The starting design was a 66-residue minibinder that lay along an exposed strand of Ribonuclease PH from Chloroflexota. All structures and effects on binding described here came from computational prediction, and none was measured in a laboratory.

Target sequence: MPRNDGRRNDQIRPVTLIPNYIIYPEGSVLITAGKTKVLCNVTIEEEVPAWKKKSNLSSGWVTAEYAMLPRATHTRSRRETHGLGGRSQEIRRLIGRSLRASVNLEELGPRTCIIDCDVIQADGGTRTAAITGGYVALTLALQNLVERGAVSSDVFASPVAAISVGMLNGFNKVYCRRLGDAQR

Starting binder: MLRTPDARIDVDRTDPDDPVVIIYVFTRDVDAVLDALREFLEREGFEKVEERLEEARQALAPFESL

The binder's third strand and the preceding loop formed a ladder of backbone hydrogen bonds, pairing Pro19, Val21, Ile23 and Val25 with target Val165, Ile163, Ala161 and Pro159. On one side, binder Asp12, Asp15 and Asp18 made salt bridges with target Arg97, Arg87 and Arg127. The binder's second helix also lay against the target, with Glu54 on target Ile12 and Phe63 on a patch around target Tyr135. Each mutant was made from the best design so far, called the parent.

## Mutant 1: Val21

Changing binder Val21 to Lys lowered predicted affinity. Valine had rested against target Ile163 and Val165, and with lysine no reliable binding arrangement emerged. A charged side chain probably suited this hydrophobic surface poorly.

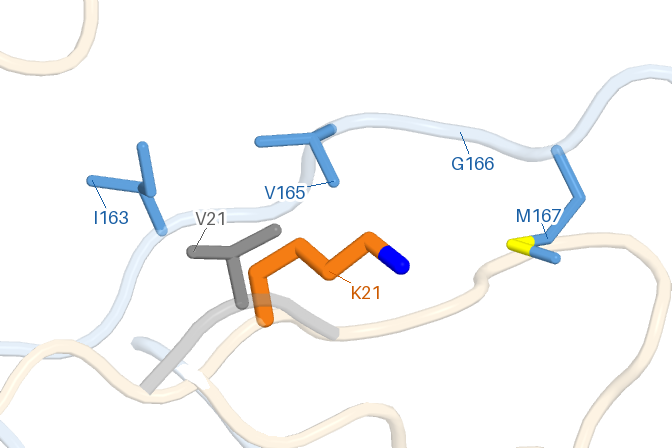
Val21 to Lys, with the old side chain in gray, the new in orange, and target Ile163, Val165, Gly166 and Met167 in blue. These views use one predicted model apiece and draw its polar contacts as dashes; the text goes by what most predictions agree on, which may be fewer bonds.

## Mutant 2: Glu47

The binder loop mutation Glu47 to Arg left predicted affinity about the same and was not kept. A faint contact with target Asn169 disappeared and the binder shifted. It gained contacts with target Cys176, Arg177 and Leu179, while binder Arg52 lost its hydrogen bond to target Ser164 and binder Phe63 left target Pro159. These changes may have offset each other.

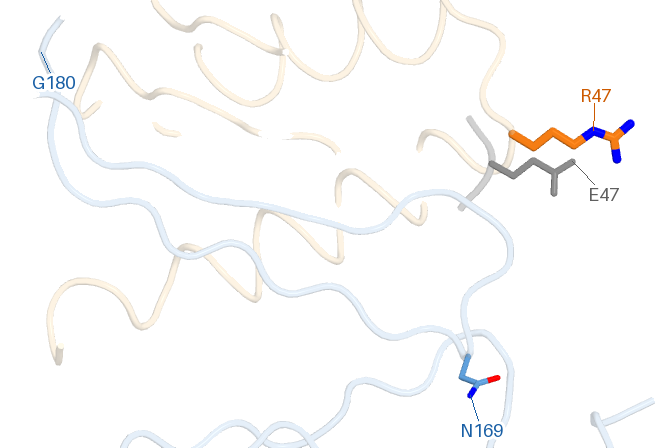
Glu47 to Arg, with target Asn169 and Gly180.

## Mutant 3: Ile23

Ile23 to Trp, midway along the binder's pairing strand, was computed to be unfavorable. The parent's backbone had bonded to target Ala161 here, whereas the mutant could not be placed with confidence. The bulky ring may have hindered strand pairing.

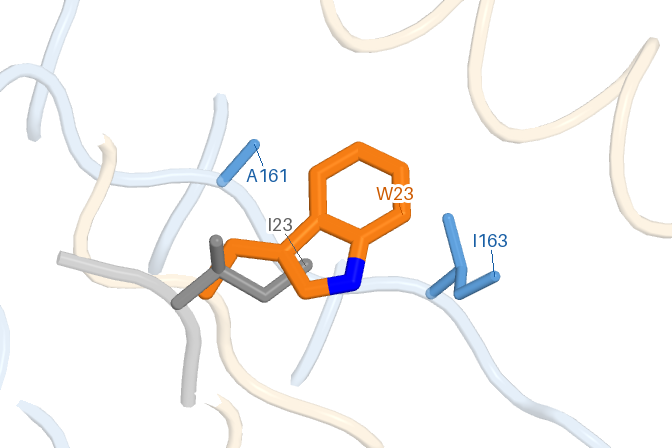
Ile23 to Trp, with target Ala161 and Ile163.

## Mutant 4: Ile23

With binder Ile23 to Lys, predicted affinity was lower than the parent's. The pairing with target Ala161 again gave way to an uncertain placement. Lysine is slimmer than tryptophan, which suggested that this position was sensitive to charge or shape as well as bulk.

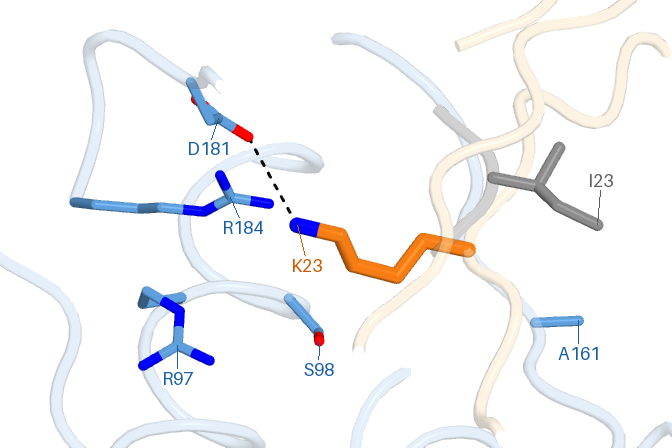
Ile23 to Lys, with target Arg97, Ser98, Ala161, Asp181 and Arg184.

## Mutant 5: Leu60

Mutating Leu60 to Gln in the binder's second helix reduced predicted affinity. Leucine had only grazed target Ala161, yet the mutant had no well-defined position on the target. So light a contact hardly explained the loss, and leucine may instead have supported the binder's own hydrophobic core.

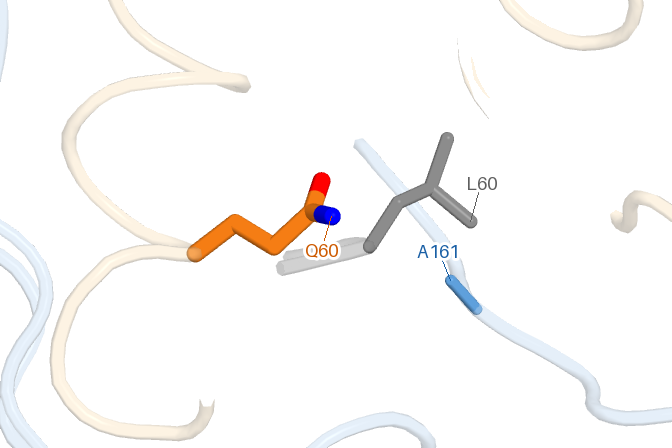
Leu60 to Gln, overlaid on the parent's pose, with target Ala161.

## Mutant 6: Glu47

Binder Glu47 to Thr was computed to be roughly neutral, so the starting design remained the parent. The binder shifted, but threonine brushed target Asn169 much as glutamate had. Together with the arginine mutant, this suggested that charge mattered little here.

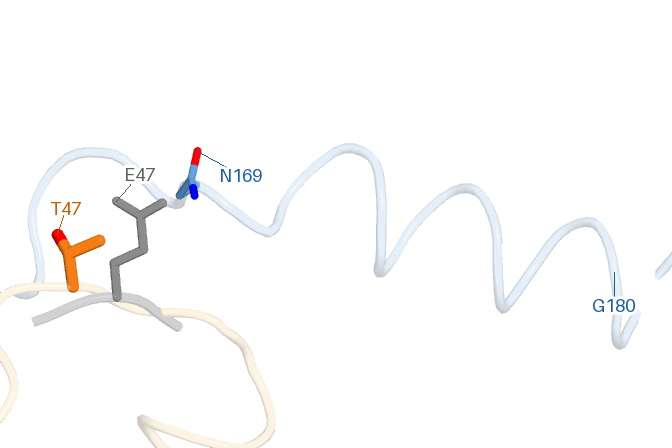
Glu47 to Thr, with target Asn169 and Gly180.

## Mutant 7: Glu51

Glu51 to Gln, in the binder's second helix, gave higher predicted affinity and was carried forward. Glutamate had made no consistent contact, while glutamine lightly touched target Asn9, Asp10 and Ile12. Removing a negative charge near target Asp10 plausibly eased the helix's approach.

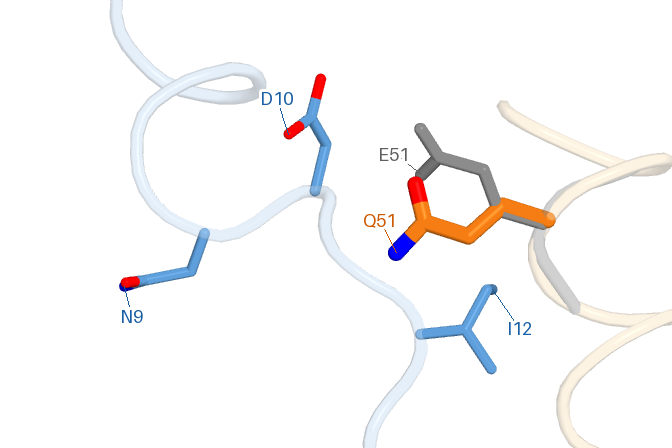
Glu51 to Gln, with the parent overlaid on the new pose, and target Asn9, Asp10 and Ile12.

## Mutant 8: Glu44

After the mutation Glu44 to Ile in the binder's first helix, predicted affinity fell below that of the new parent. Glutamate had had no regular partner on the target, yet the mutant's placement became unreliable. The contacts did not explain this result.

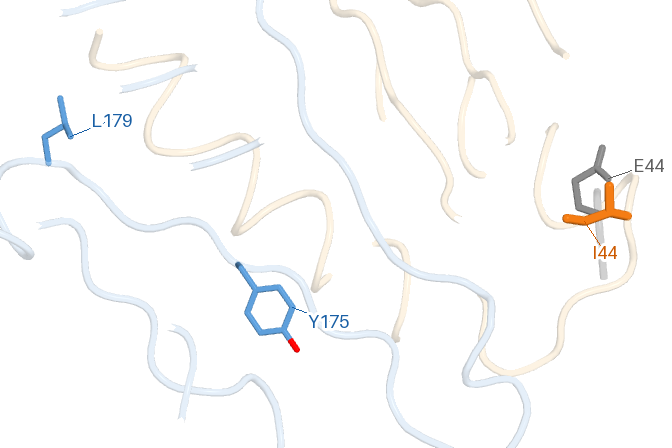
Glu44 to Ile, with target Tyr175 and Leu179.

## Mutant 9: Pro62

Pro62 to Gln, late in the binder's second helix, raised predicted affinity greatly, and this mutant became the parent. Proline had leaned on target Leu17. Glutamine kept that contact, lay against target Val15 and hydrogen-bonded to its backbone, while neighboring binder Phe63 gained a contact with target Thr132.

An amide side chain can satisfy an exposed backbone group on a strand, which proline's ring cannot. Removing proline may also have made the helix more regular, and this mutant could not separate the two effects.

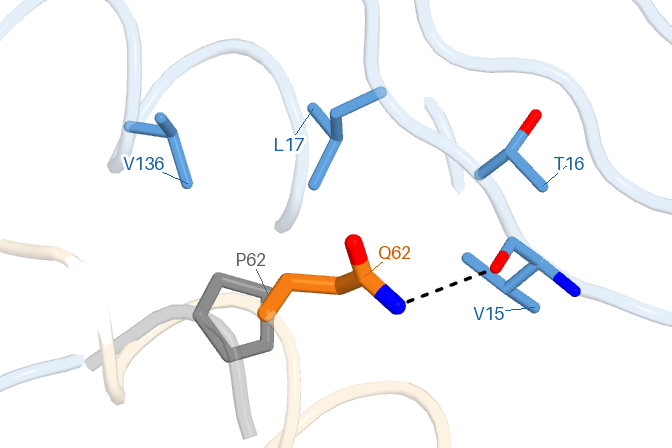
Pro62 to Gln, with target Val15, Thr16, Leu17 and Val136.

## Mutant 10: Asp18

The binder loop mutation Asp18 to Asn was computed to be strongly unfavorable. Aspartate had made a salt bridge and a backbone hydrogen bond with target Arg127, plus a hydrogen bond to target Ser164. Asparagine lost these and merely skimmed target Leu168. The binder also shifted, and its Gln51 no longer rested on target Ile12. Since aspartate and asparagine are nearly the same size, the negative charge was probably what anchored this loop.

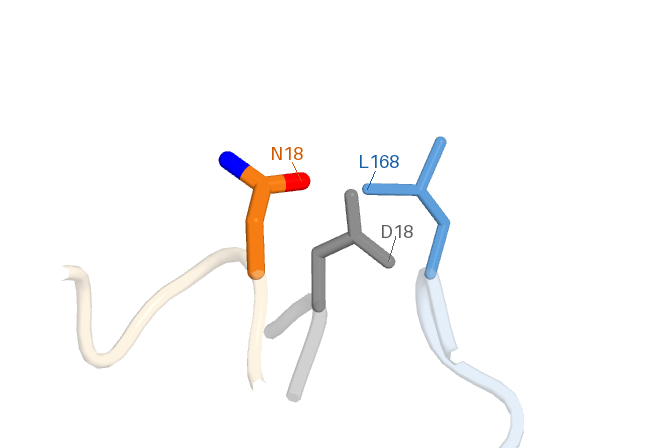
Asp18 to Asn, with the parent overlaid on the new pose, and target Leu168.

## Mutant 11: Asp17

Changing binder Asp17 to Trp made little difference to predicted affinity, and the parent was retained. Marginal contacts with target Met167 and Lys173 were replaced by packing against target Cys176. Unlike its neighbor, this loop position appeared not to need an acid, and extra hydrophobic surface brought no clear benefit.

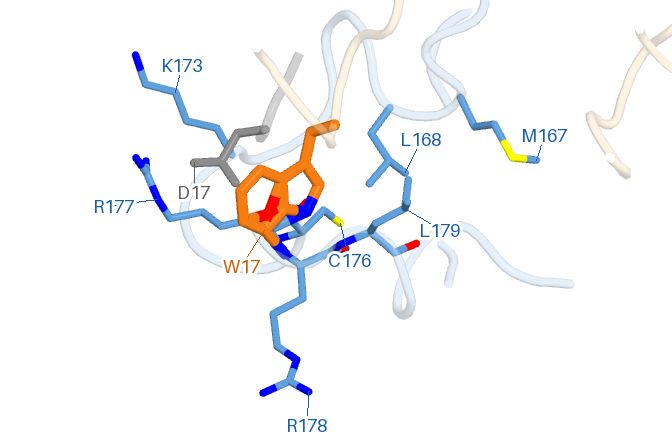
Asp17 to Trp, with target residues including Met167, Lys173 and Cys176.

## Mutant 12: Gly45

For binder Gly45 to Met, predicted affinity was much lower. Glycine, in the loop after the first helix, had sat just within reach of target Leu168 and Asn169, and methionine left the complex poorly defined. There may have been no room for a side chain, or the turn may have needed glycine's backbone freedom.

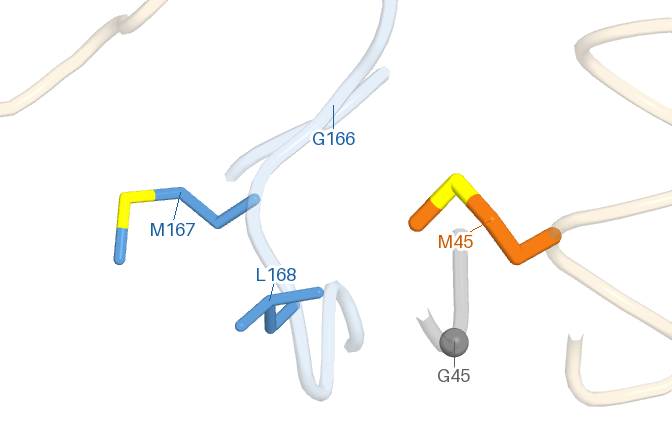
Gly45 to Met, overlaid on the parent's pose, with target Gly166, Met167 and Leu168.

## Mutant 13: Glu50

Glu50 to Lys, in the binder's second helix, lowered predicted affinity sharply. Neither residue touched the target consistently, so the contacts offered no explanation. Longer-range repulsion from the arginines near the target's N-terminus was one possibility.

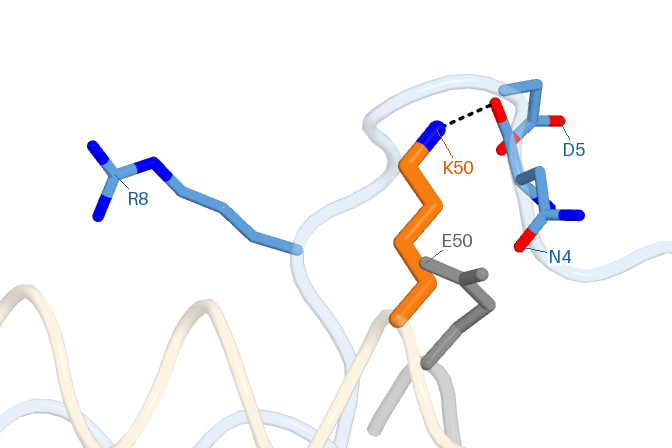
Glu50 to Lys, with target Asn4, Asp5 and Arg8.

## Mutant 14: Glu54

Binder Glu54 to Ala was computed to be favorable and was kept. Alanine still sat against target Ile12. Binder Gln51 lost its packing on that residue, but binder Gln58 gained a hydrogen bond to the backbone of target Arg13 and a contact with target Pro14. The small, helix-favoring side chain may have let the second helix settle better along this target loop.

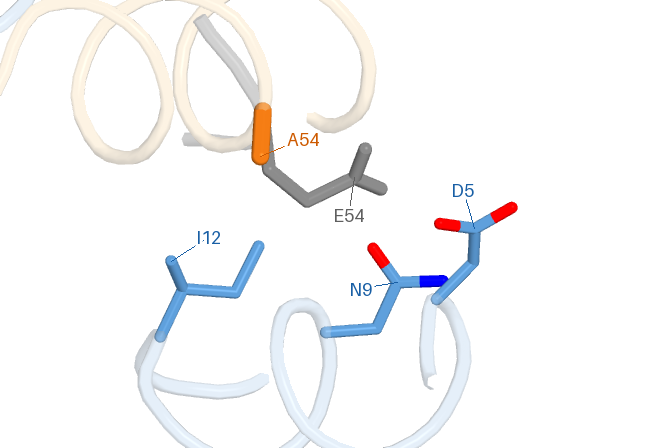
Glu54 to Ala, with target Asp5, Asn9 and Ile12.

## Mutant 15: Ile23

Mutating binder Ile23 to Val resulted in lower predicted affinity. The backbone hydrogen bond to target Ala161 survived, but binder Gln58 lost its packing against target Ile12. With tryptophan and lysine also disfavored, isoleucine seemed to supply a particular hydrophobic volume, perhaps one that helped position the second helix.

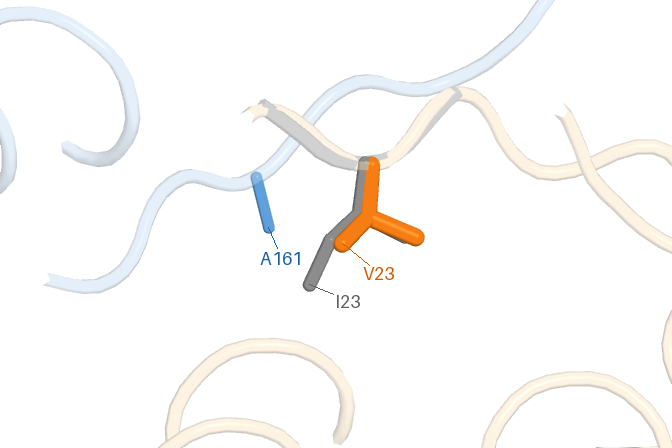
Ile23 to Val, with target Ala161.

## Mutant 16: Pro19

Binder Pro19 to Met left predicted affinity essentially unchanged and was not adopted. Methionine preserved the backbone hydrogen bond with target Val165 but not proline's packing there. Binder Asp17 gained a backbone hydrogen bond with target Met167, while binder Thr14 lost its contact with target Glu90, apparently an even trade.

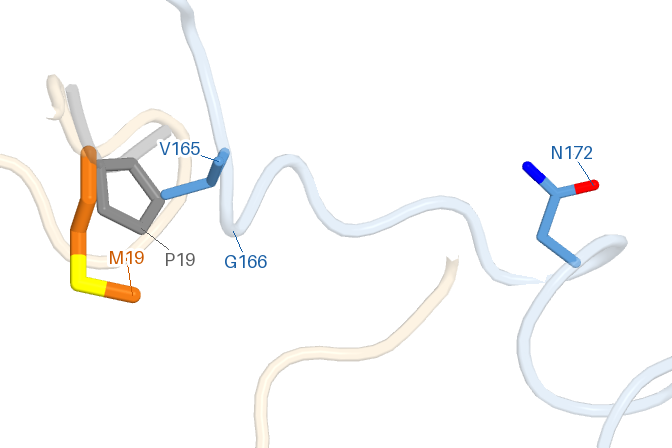
Pro19 to Met, with target Val165, Gly166 and Asn172.

## The resulting design

The best design combined Glu51 to Gln, Pro62 to Gln and Glu54 to Ala, all in the second helix. Its predicted affinity was far higher than the starting design's, and its interface was modelled with confidence.

Final binder: MLRTPDARIDVDRTDPDDPVVIIYVFTRDVDAVLDALREFLEREGFEKVEQRLAEARQALAQFESL

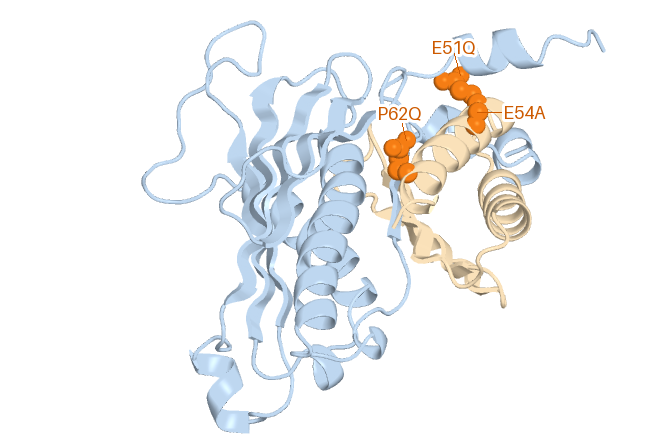
The whole final complex, with the target in pale blue, the binder in pale orange, and side chains that differ from the start as orange spheres.

## What this target wanted

The predictions favored a binder strand paired with the target from Pro159 to Val165, carrying branched hydrophobic side chains: valine at binder position 21 and isoleucine at 23. They also favored a negative charge at binder position 18, facing target Arg127. The salt bridges of binder Asp12 and Asp15 and the aromatic packing of binder Phe63 persisted in the final design, although no mutant tested them.

Along the second helix, the predictions preferred a neutral amide at binder position 51, a small residue at 54 against target Ile12, and glutamine at 62. Binder Gln58 and Gln62 together engaged the target backbone at Arg13 and Val15.

Binder positions 17, 19 and 47 tolerated the substitutions tried. The changes to avoid, by these predictions, were lysine at 21 or 23, a larger or smaller residue at 23, and loss of the charge at 18. Binder Glu44, Gly45, Glu50 and Leu60 were also better retained, even though they made little or no direct contact with the target.